User: The target is a DUF4412 domain-containing protein from Flavobacteriaceae.

Target sequence: MTFSKLSVLLAFVGFTSVLNAQSYLGFNLKVGDSLRISQDSKQEIVQKMNEQEHKIINNLGGDYLFYVKKKTDSSYIIDFKYESFYMKTTSNLAGPIYNVDTKKEISADDIEGQIFKGLTRSSLEINMLKSGKIVNLKGTDSLIEHMIGHLDIDSFTKEVVKESMRKEFGGQSLIESLNQFTYMYPNKKLNIGDTWKNKYTGELTSNNNWTFKASNSFNEITAKSSIALKNTEDNITMILQGTQDTTVLADKQSGWPKEATITSVAKGISIMKDMENVDIPTTITSTTIYKPLQ

Starting minibinder sequence: MTEERLRELFRSAFRRVRPDPDSSERRELFSELFLLFFGDFIFDGDSGLPTQIFLNRFIFLIVRGDLTDEEFERLLDFFLRMRRRRR

Expert: Every structure and binding effect discussed here is predicted by computation, not measured.

User: With the starting binder as the reference, which way does affinity move with Leu35Tyr? This helix 2 leucine rests against target Met275.

Expert: Predicted affinity stays about where it is. The tyrosine also lies against target Met275, so the larger ring apparently adds little here. The reference is unchanged.

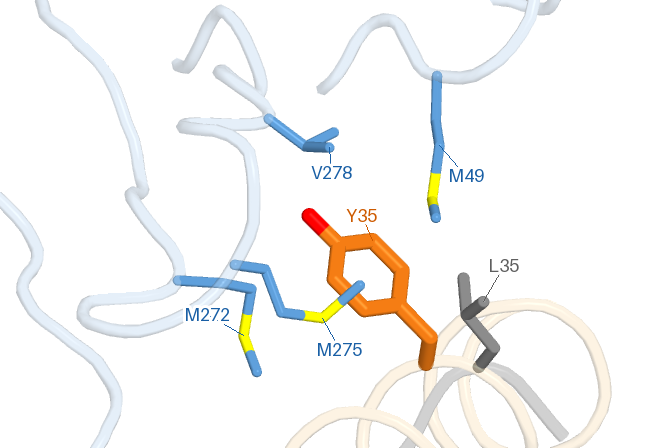
Leu35Tyr, with the old side chain gray, the new one orange, and target Met49, Met272, Met275 and Val278 blue. In every panel, a dashed line is a polar contact in that particular model; the description keeps to bonds found in a majority of the models.

User: Do Asn56Arg, Phe60Lys and Leu75His together weaken or strengthen binding? In helix 3, Asn56's backbone hydrogen-bonds to target Asn235 and Phe60 touches target Asp234. In helix 4, Leu75 meets target Phe156, Thr157 and Val160.

Expert: They greatly weaken predicted binding, and the variant cannot be placed reliably on the target. A polar histidine plausibly suits that largely hydrophobic patch poorly, but no edit is isolated.

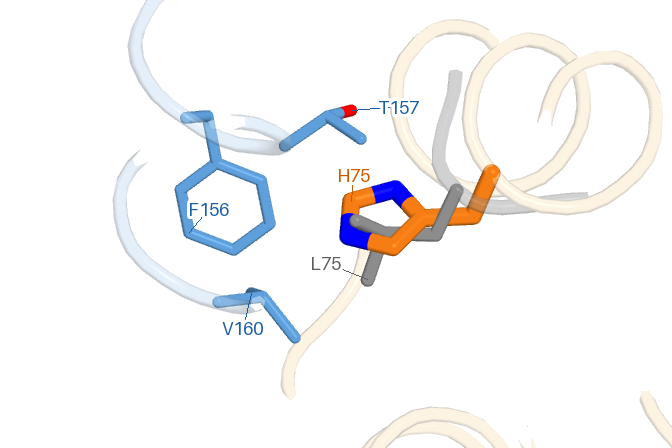
Leu75His beside target Phe156, Thr157 and Val160.

User: Would you expect Phe54Leu, Glu71Gln and Arg81Val to destabilise the complex? Binder Phe54 covers target Val160 and Val161, Glu71 touches target Phe156, and Arg81 contacts target Ile111 and hydrogen-bonds to target Asp152's backbone.

Expert: Yes, the complex is likely much less stable, and its arrangement becomes uncertain. Shrinking residues 54 and 81 may cost hydrophobic coverage and a hydrogen bond.

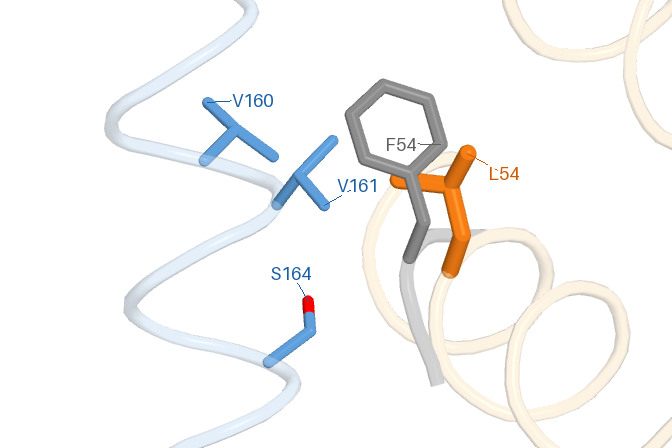
Phe54Leu beside target Val160, Val161 and Ser164.

User: What is your verdict on Ser31Ile, Phe34Val and Arg57Trp? Binder Ser31 hydrogen-bonds to target Asp274's backbone and touches target Met275, Phe34 meets target Asn235 and Met272, and Arg57 lies against target Ser164.

Expert: Unfavourable; predicted binding goes down. The tryptophan spreads over target Glu163, Ser164 and Lys167, and the isoleucine touches target Asn235, but the valine finds no lasting partner. Losing the serine's hydrogen bond, the ring at 34 and some packing elsewhere may outweigh those gains.

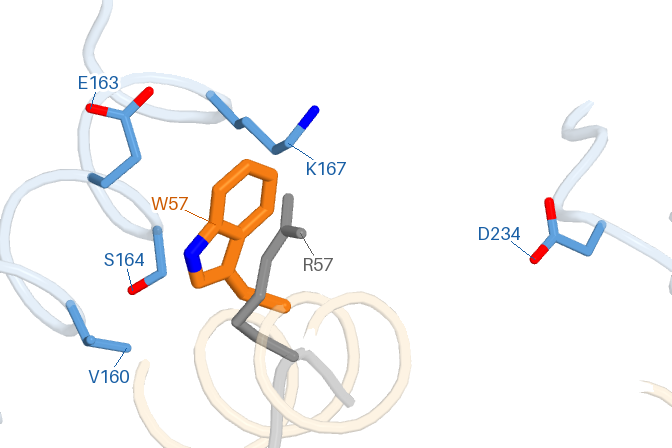
Arg57Trp near target Glu163, Ser164 and Lys167.

User: Where does affinity go with Phe43Ser, Arg81Ile and Arg86Tyr? Binder loop residue Phe43 lies against target Met49 and His54, Arg81 engages target Ile111 and Asp152, and Arg86 grazes target Tyr98, Asn99, Asp110 and Glu112.

Expert: Downward, in the prediction. The new residues only brush target Ala94, Ile111 and Asp110, respectively, and binder Ser31 loses its hydrogen bond. Reduced packing at 43 and 81 may contribute.

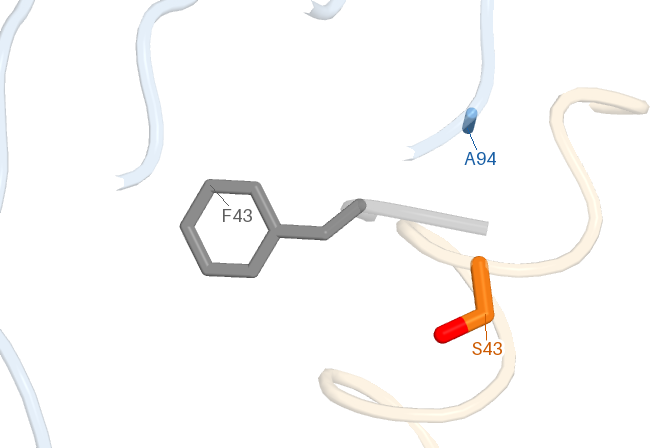
Phe43Ser near target Ala94, with the old binder laid onto the new pose.

User: Does Leu49Pro weaken or strengthen binding? The leucine begins helix 3 and touches target Met87.

Expert: It strengthens predicted binding, and this variant becomes the reference. The proline keeps target Met87 and adds target Tyr98 and Phe116, while binder Leu35 gains target Met272. Proline often suits a helix's first turn, and its ring probably fits well against these aromatic side chains.

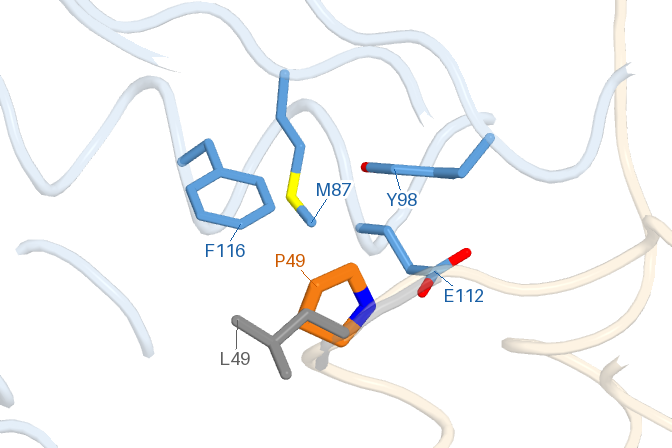
Leu49Pro among target Met87, Tyr98, Glu112 and Phe116.

User: Would Glu71Ser, Arg74Ile and Arg85Ala destabilise that complex? Binder Glu71 touches target Phe156, Arg74 forms a salt bridge with target Asp154, and Arg85 has no persistent contact.

Expert: Yes, severe destabilisation is predicted, with no dependable binding geometry. Isoleucine cannot keep the salt bridge and serine offers little packing surface, so either loss could matter.

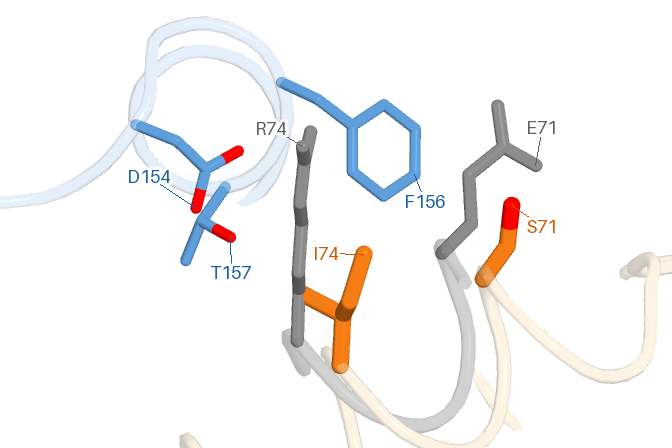
Arg74Ile and Glu71Ser near target Asp154, Phe156 and Thr157, with the variant laid onto the earlier design's pose.

User: How would you judge Arg27Asn, Ile42Arg and Phe78Asn? Binder Arg27 forms a salt bridge with target Asp274, Ile42 skims target Ala94 and Ile97, and Phe78, in helix 4, sits among target Ile111, Ile153, Thr157 and Val161.

Expert: Very unfavourable; predicted binding falls sharply, and the binder's placement is uncertain. A small, polar asparagine probably leaves that hydrophobic pocket poorly filled, though the other edits could also contribute.

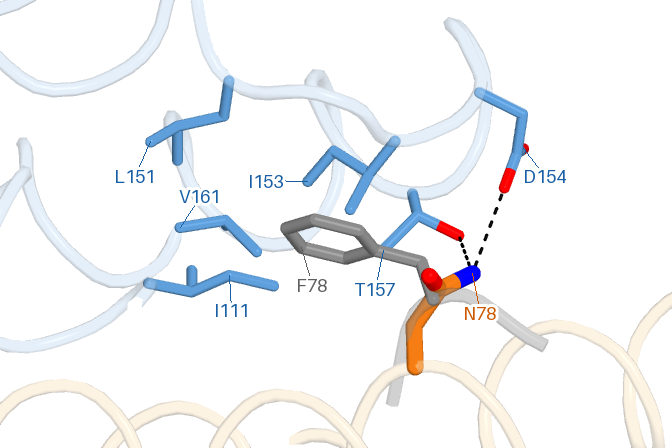
Phe78Asn among target Ile111, Leu151, Ile153, Thr157 and Val161.

User: Which way does affinity move with Pro50Ala, Asn56Lys and Arg87His? Binder Pro50 touches target Glu112 and Phe116, Asn56 hydrogen-bonds to target Asn235, and the terminal Arg87 has no regular partner.

Expert: Upward, by prediction, so all three edits enter the reference. The alanine drops target Phe116 but makes a backbone hydrogen bond to target Glu112, and the lysine forms a salt bridge with target Glu233. Binder His87 stays unengaged. Both the backbone NH, which proline lacks, and the complementary charge could help.

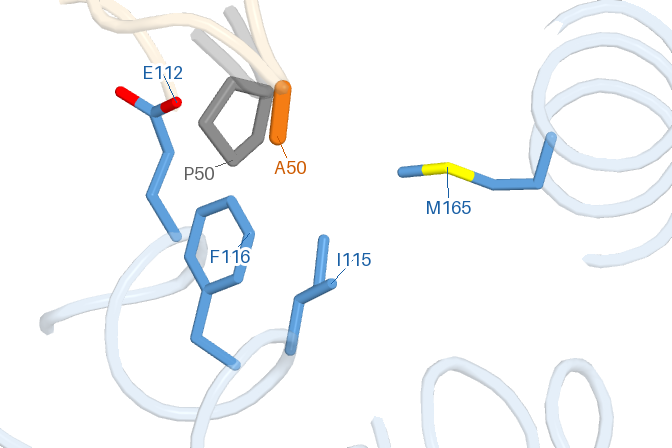
Pro50Ala near target Glu112, Ile115, Phe116 and Met165.

User: Do Phe41Leu, Leu61Met and Leu67His strengthen or weaken binding? In the binder's loops, Phe41 now touches target Gln47 and Leu67 grazes target Phe156. In helix 3, Leu61 meets target Val160.

Expert: They weaken modelled binding. Binder Leu41 has no lasting contact, Met61 keeps target Val160, and His67 settles against target Phe156. These modest changes do not clearly explain the decline.

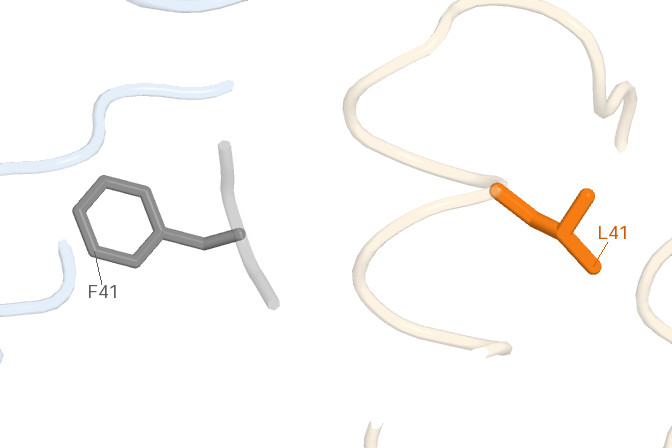
Phe41Leu, with the old binder laid onto the new pose and no target residue close enough to draw.

User: Would you expect Phe41Ala, Ala50Ile and Arg85Lys to destabilise the complex? Binder Phe41 touches target Gln47, Ala50 engages target Glu112, and Arg85 now hydrogen-bonds to target Pro96's backbone.

Expert: No, stability likely stays about the same, and the reference stands. The isoleucine keeps the backbone bond and adds target Ile115 and Phe116, while binder residues 41 and 85 lose their partners. Gains and losses may cancel.

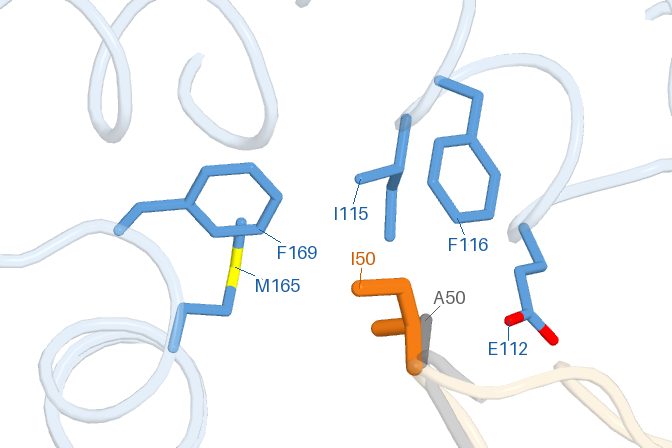
Ala50Ile near target Glu112, Ile115, Phe116, Met165 and Phe169.

User: What verdict would you give Gly48Asn? This loop glycine, just before helix 3, hydrogen-bonds through its backbone to target Glu112.

Expert: Strongly unfavourable; computed binding drops a long way. The asparagine touches target Tyr98 and hydrogen-bonds to target Glu112, but binder Thr51 loses its backbone bond to that glutamate and binder Pro49 loses target Phe116. Glycine probably permits a backbone shape that positions these neighbours.

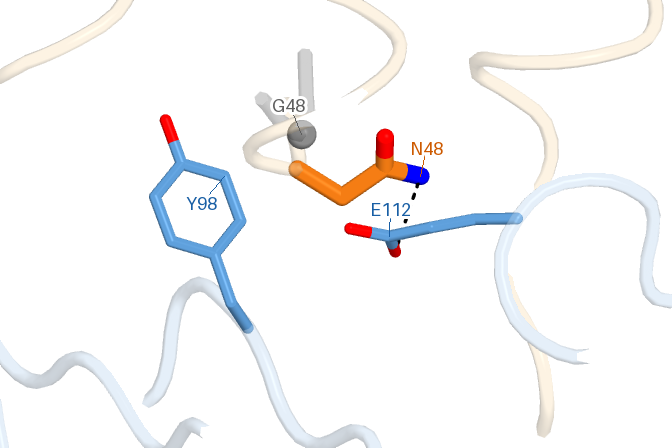
Gly48Asn beside target Tyr98 and Glu112.

User: In which direction do Phe34Tyr, Phe41Trp and Phe78Tyr move affinity? Binder Phe34 now meets target Asp234 and Ile236, Phe41 touches target Gln47, and Phe78 contacts target Ile111, Ile153, Thr157 and Val161.

Expert: Predicted affinity hardly moves, so the reference holds. Binder Tyr34 meets target Ile236 and Met272, Trp41 reaches target Ile56, and Tyr78 keeps the same neighbours. Staying aromatic seems to preserve comparable packing.

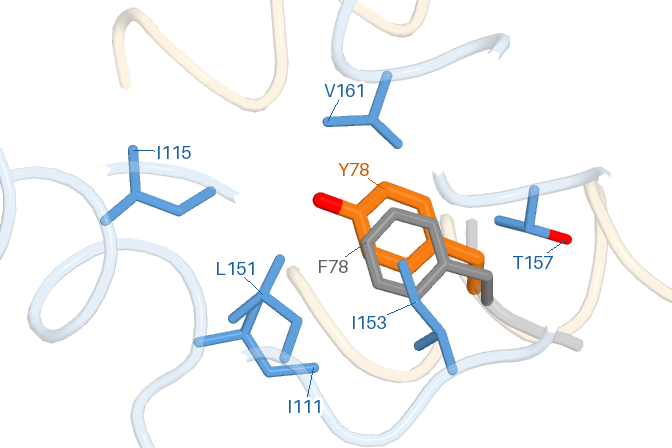
Phe78Tyr among target Ile111, Ile153, Thr157 and Val161.

User: Do Leu35Tyr, Ala50Ile and Ile53Met weaken or strengthen binding? Binder Leu35 now touches target Asp274, Ala50 engages target Glu112, and Ile53, in helix 3, lies against target Ser164, Met165 and Glu168.

Expert: They strengthen predicted binding, making this variant the reference. The tyrosine hydrogen-bonds to the backbones of target Asn235 and Lys273 and lies against target Met272 and Met275. The isoleucine keeps target Glu112 and adds target Ile115, Phe116 and Phe169, while the methionine trades target Met165 for Phe169.

Fuller hydrophobic packing and the new hydrogen bonds may both help. Leu35Tyr and Ala50Ile each appear in an earlier neutral variant, so the gain could reflect Ile53Met, the combination or the changed surroundings.

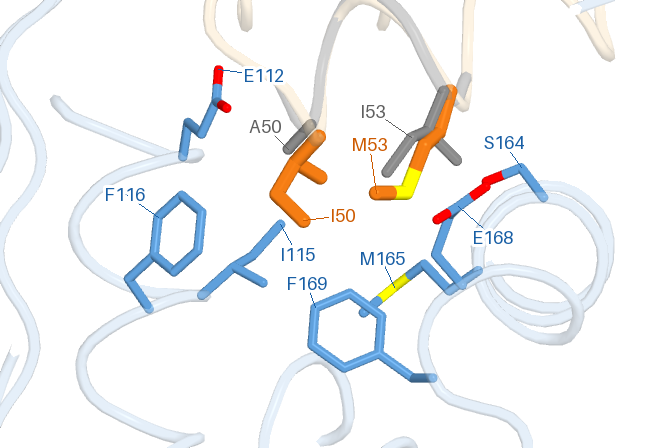
Ala50Ile and Ile53Met near target Glu112, Ile115, Phe116, Ser164, Glu168 and Phe169.

User: Would Glu71Gln alone destabilise the complex? The glutamate still rests against target Phe156.

Expert: No, stability is likely much the same, and the edit is not kept. Glutamine holds that contact, although binder Lys56 loses its salt bridge to target Glu233. The charge at 71 seems dispensable, which points toward Phe54Leu or Arg81Val in the earlier variant containing this edit.

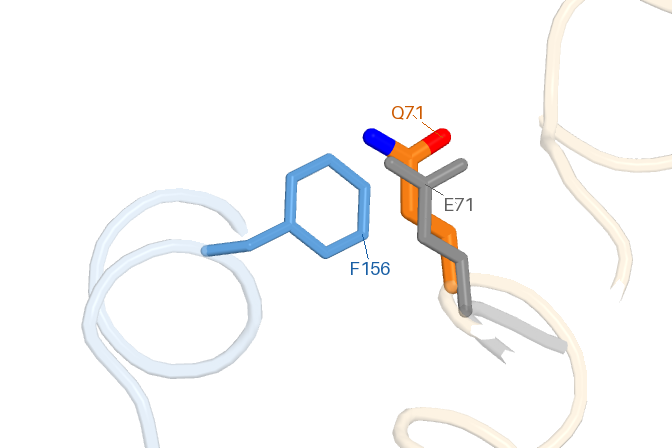
Glu71Gln beside target Phe156.

User: What is the verdict on Ile59Leu, Phe60Lys and Phe78Leu? Binder Ile59 and Phe60 have no consistent target contact, while Phe78 sits among target Ile111, Leu151, Ile153, Thr157 and Val161.

Expert: Neutral; predicted binding is roughly flat, and the reference stays. Binder Leu59 remains unengaged, Lys60 forms a salt bridge with target Asp234, and Leu78 retains only target Ile153 and Thr157. The bridge may offset lost packing, or a smaller hydrophobic residue may suffice at 78.

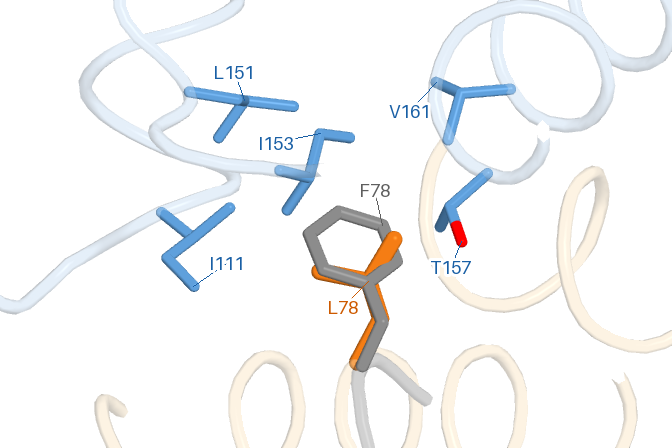
Phe78Leu among target Ile111, Leu151, Ile153, Thr157 and Val161.

User: Which design is best overall?

Expert: The current reference, which is predicted to bind far better than the start. It carries Leu35Tyr, Leu49Pro, Pro50Ile (by way of alanine), Ile53Met, Asn56Lys and Arg87His.

Final sequence: MTEERLRELFRSAFRRVRPDPDSSERRELFSELFYLFFGDFIFDGDSGPITQMFLKRFIFLIVRGDLTDEEFERLLDFFLRMRRRRH

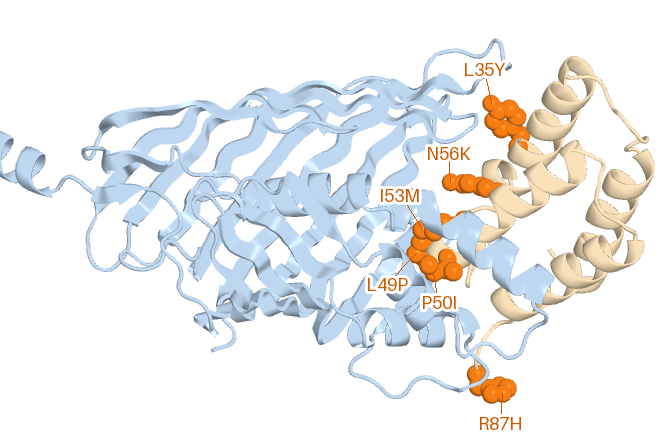
The final complex, with the target pale blue, the binder pale orange and side chains that differ from the start as orange spheres.

User: What does this target want from a binder?

Expert: The predictions favour a snug fit around the start of helix 3, where the backbones of binder residues 48, 50 and 51 hydrogen-bond to target Glu112. Single edits support glycine at 48 and proline at 49.

The remaining preferences are inferred from combined edits. They favour hydrophobic side chains at 50 and 53 reaching target Phe169, tyrosine at 35 bonding to the target backbone, an aromatic ring at 34, and lysine at 56 near target Glu233 and Asp234. They also favour keeping binder Phe54 and Leu75 against the target helix around Val160, Arg74 beside target Asp154, and phenylalanine, tyrosine or leucine at 78.

The predictions argue against asparagine at 48 and, less certainly, against polar residues such as histidine at 75 or asparagine at 78, smaller side chains at 34, 43, 54 or 81, and removing the charge at 74.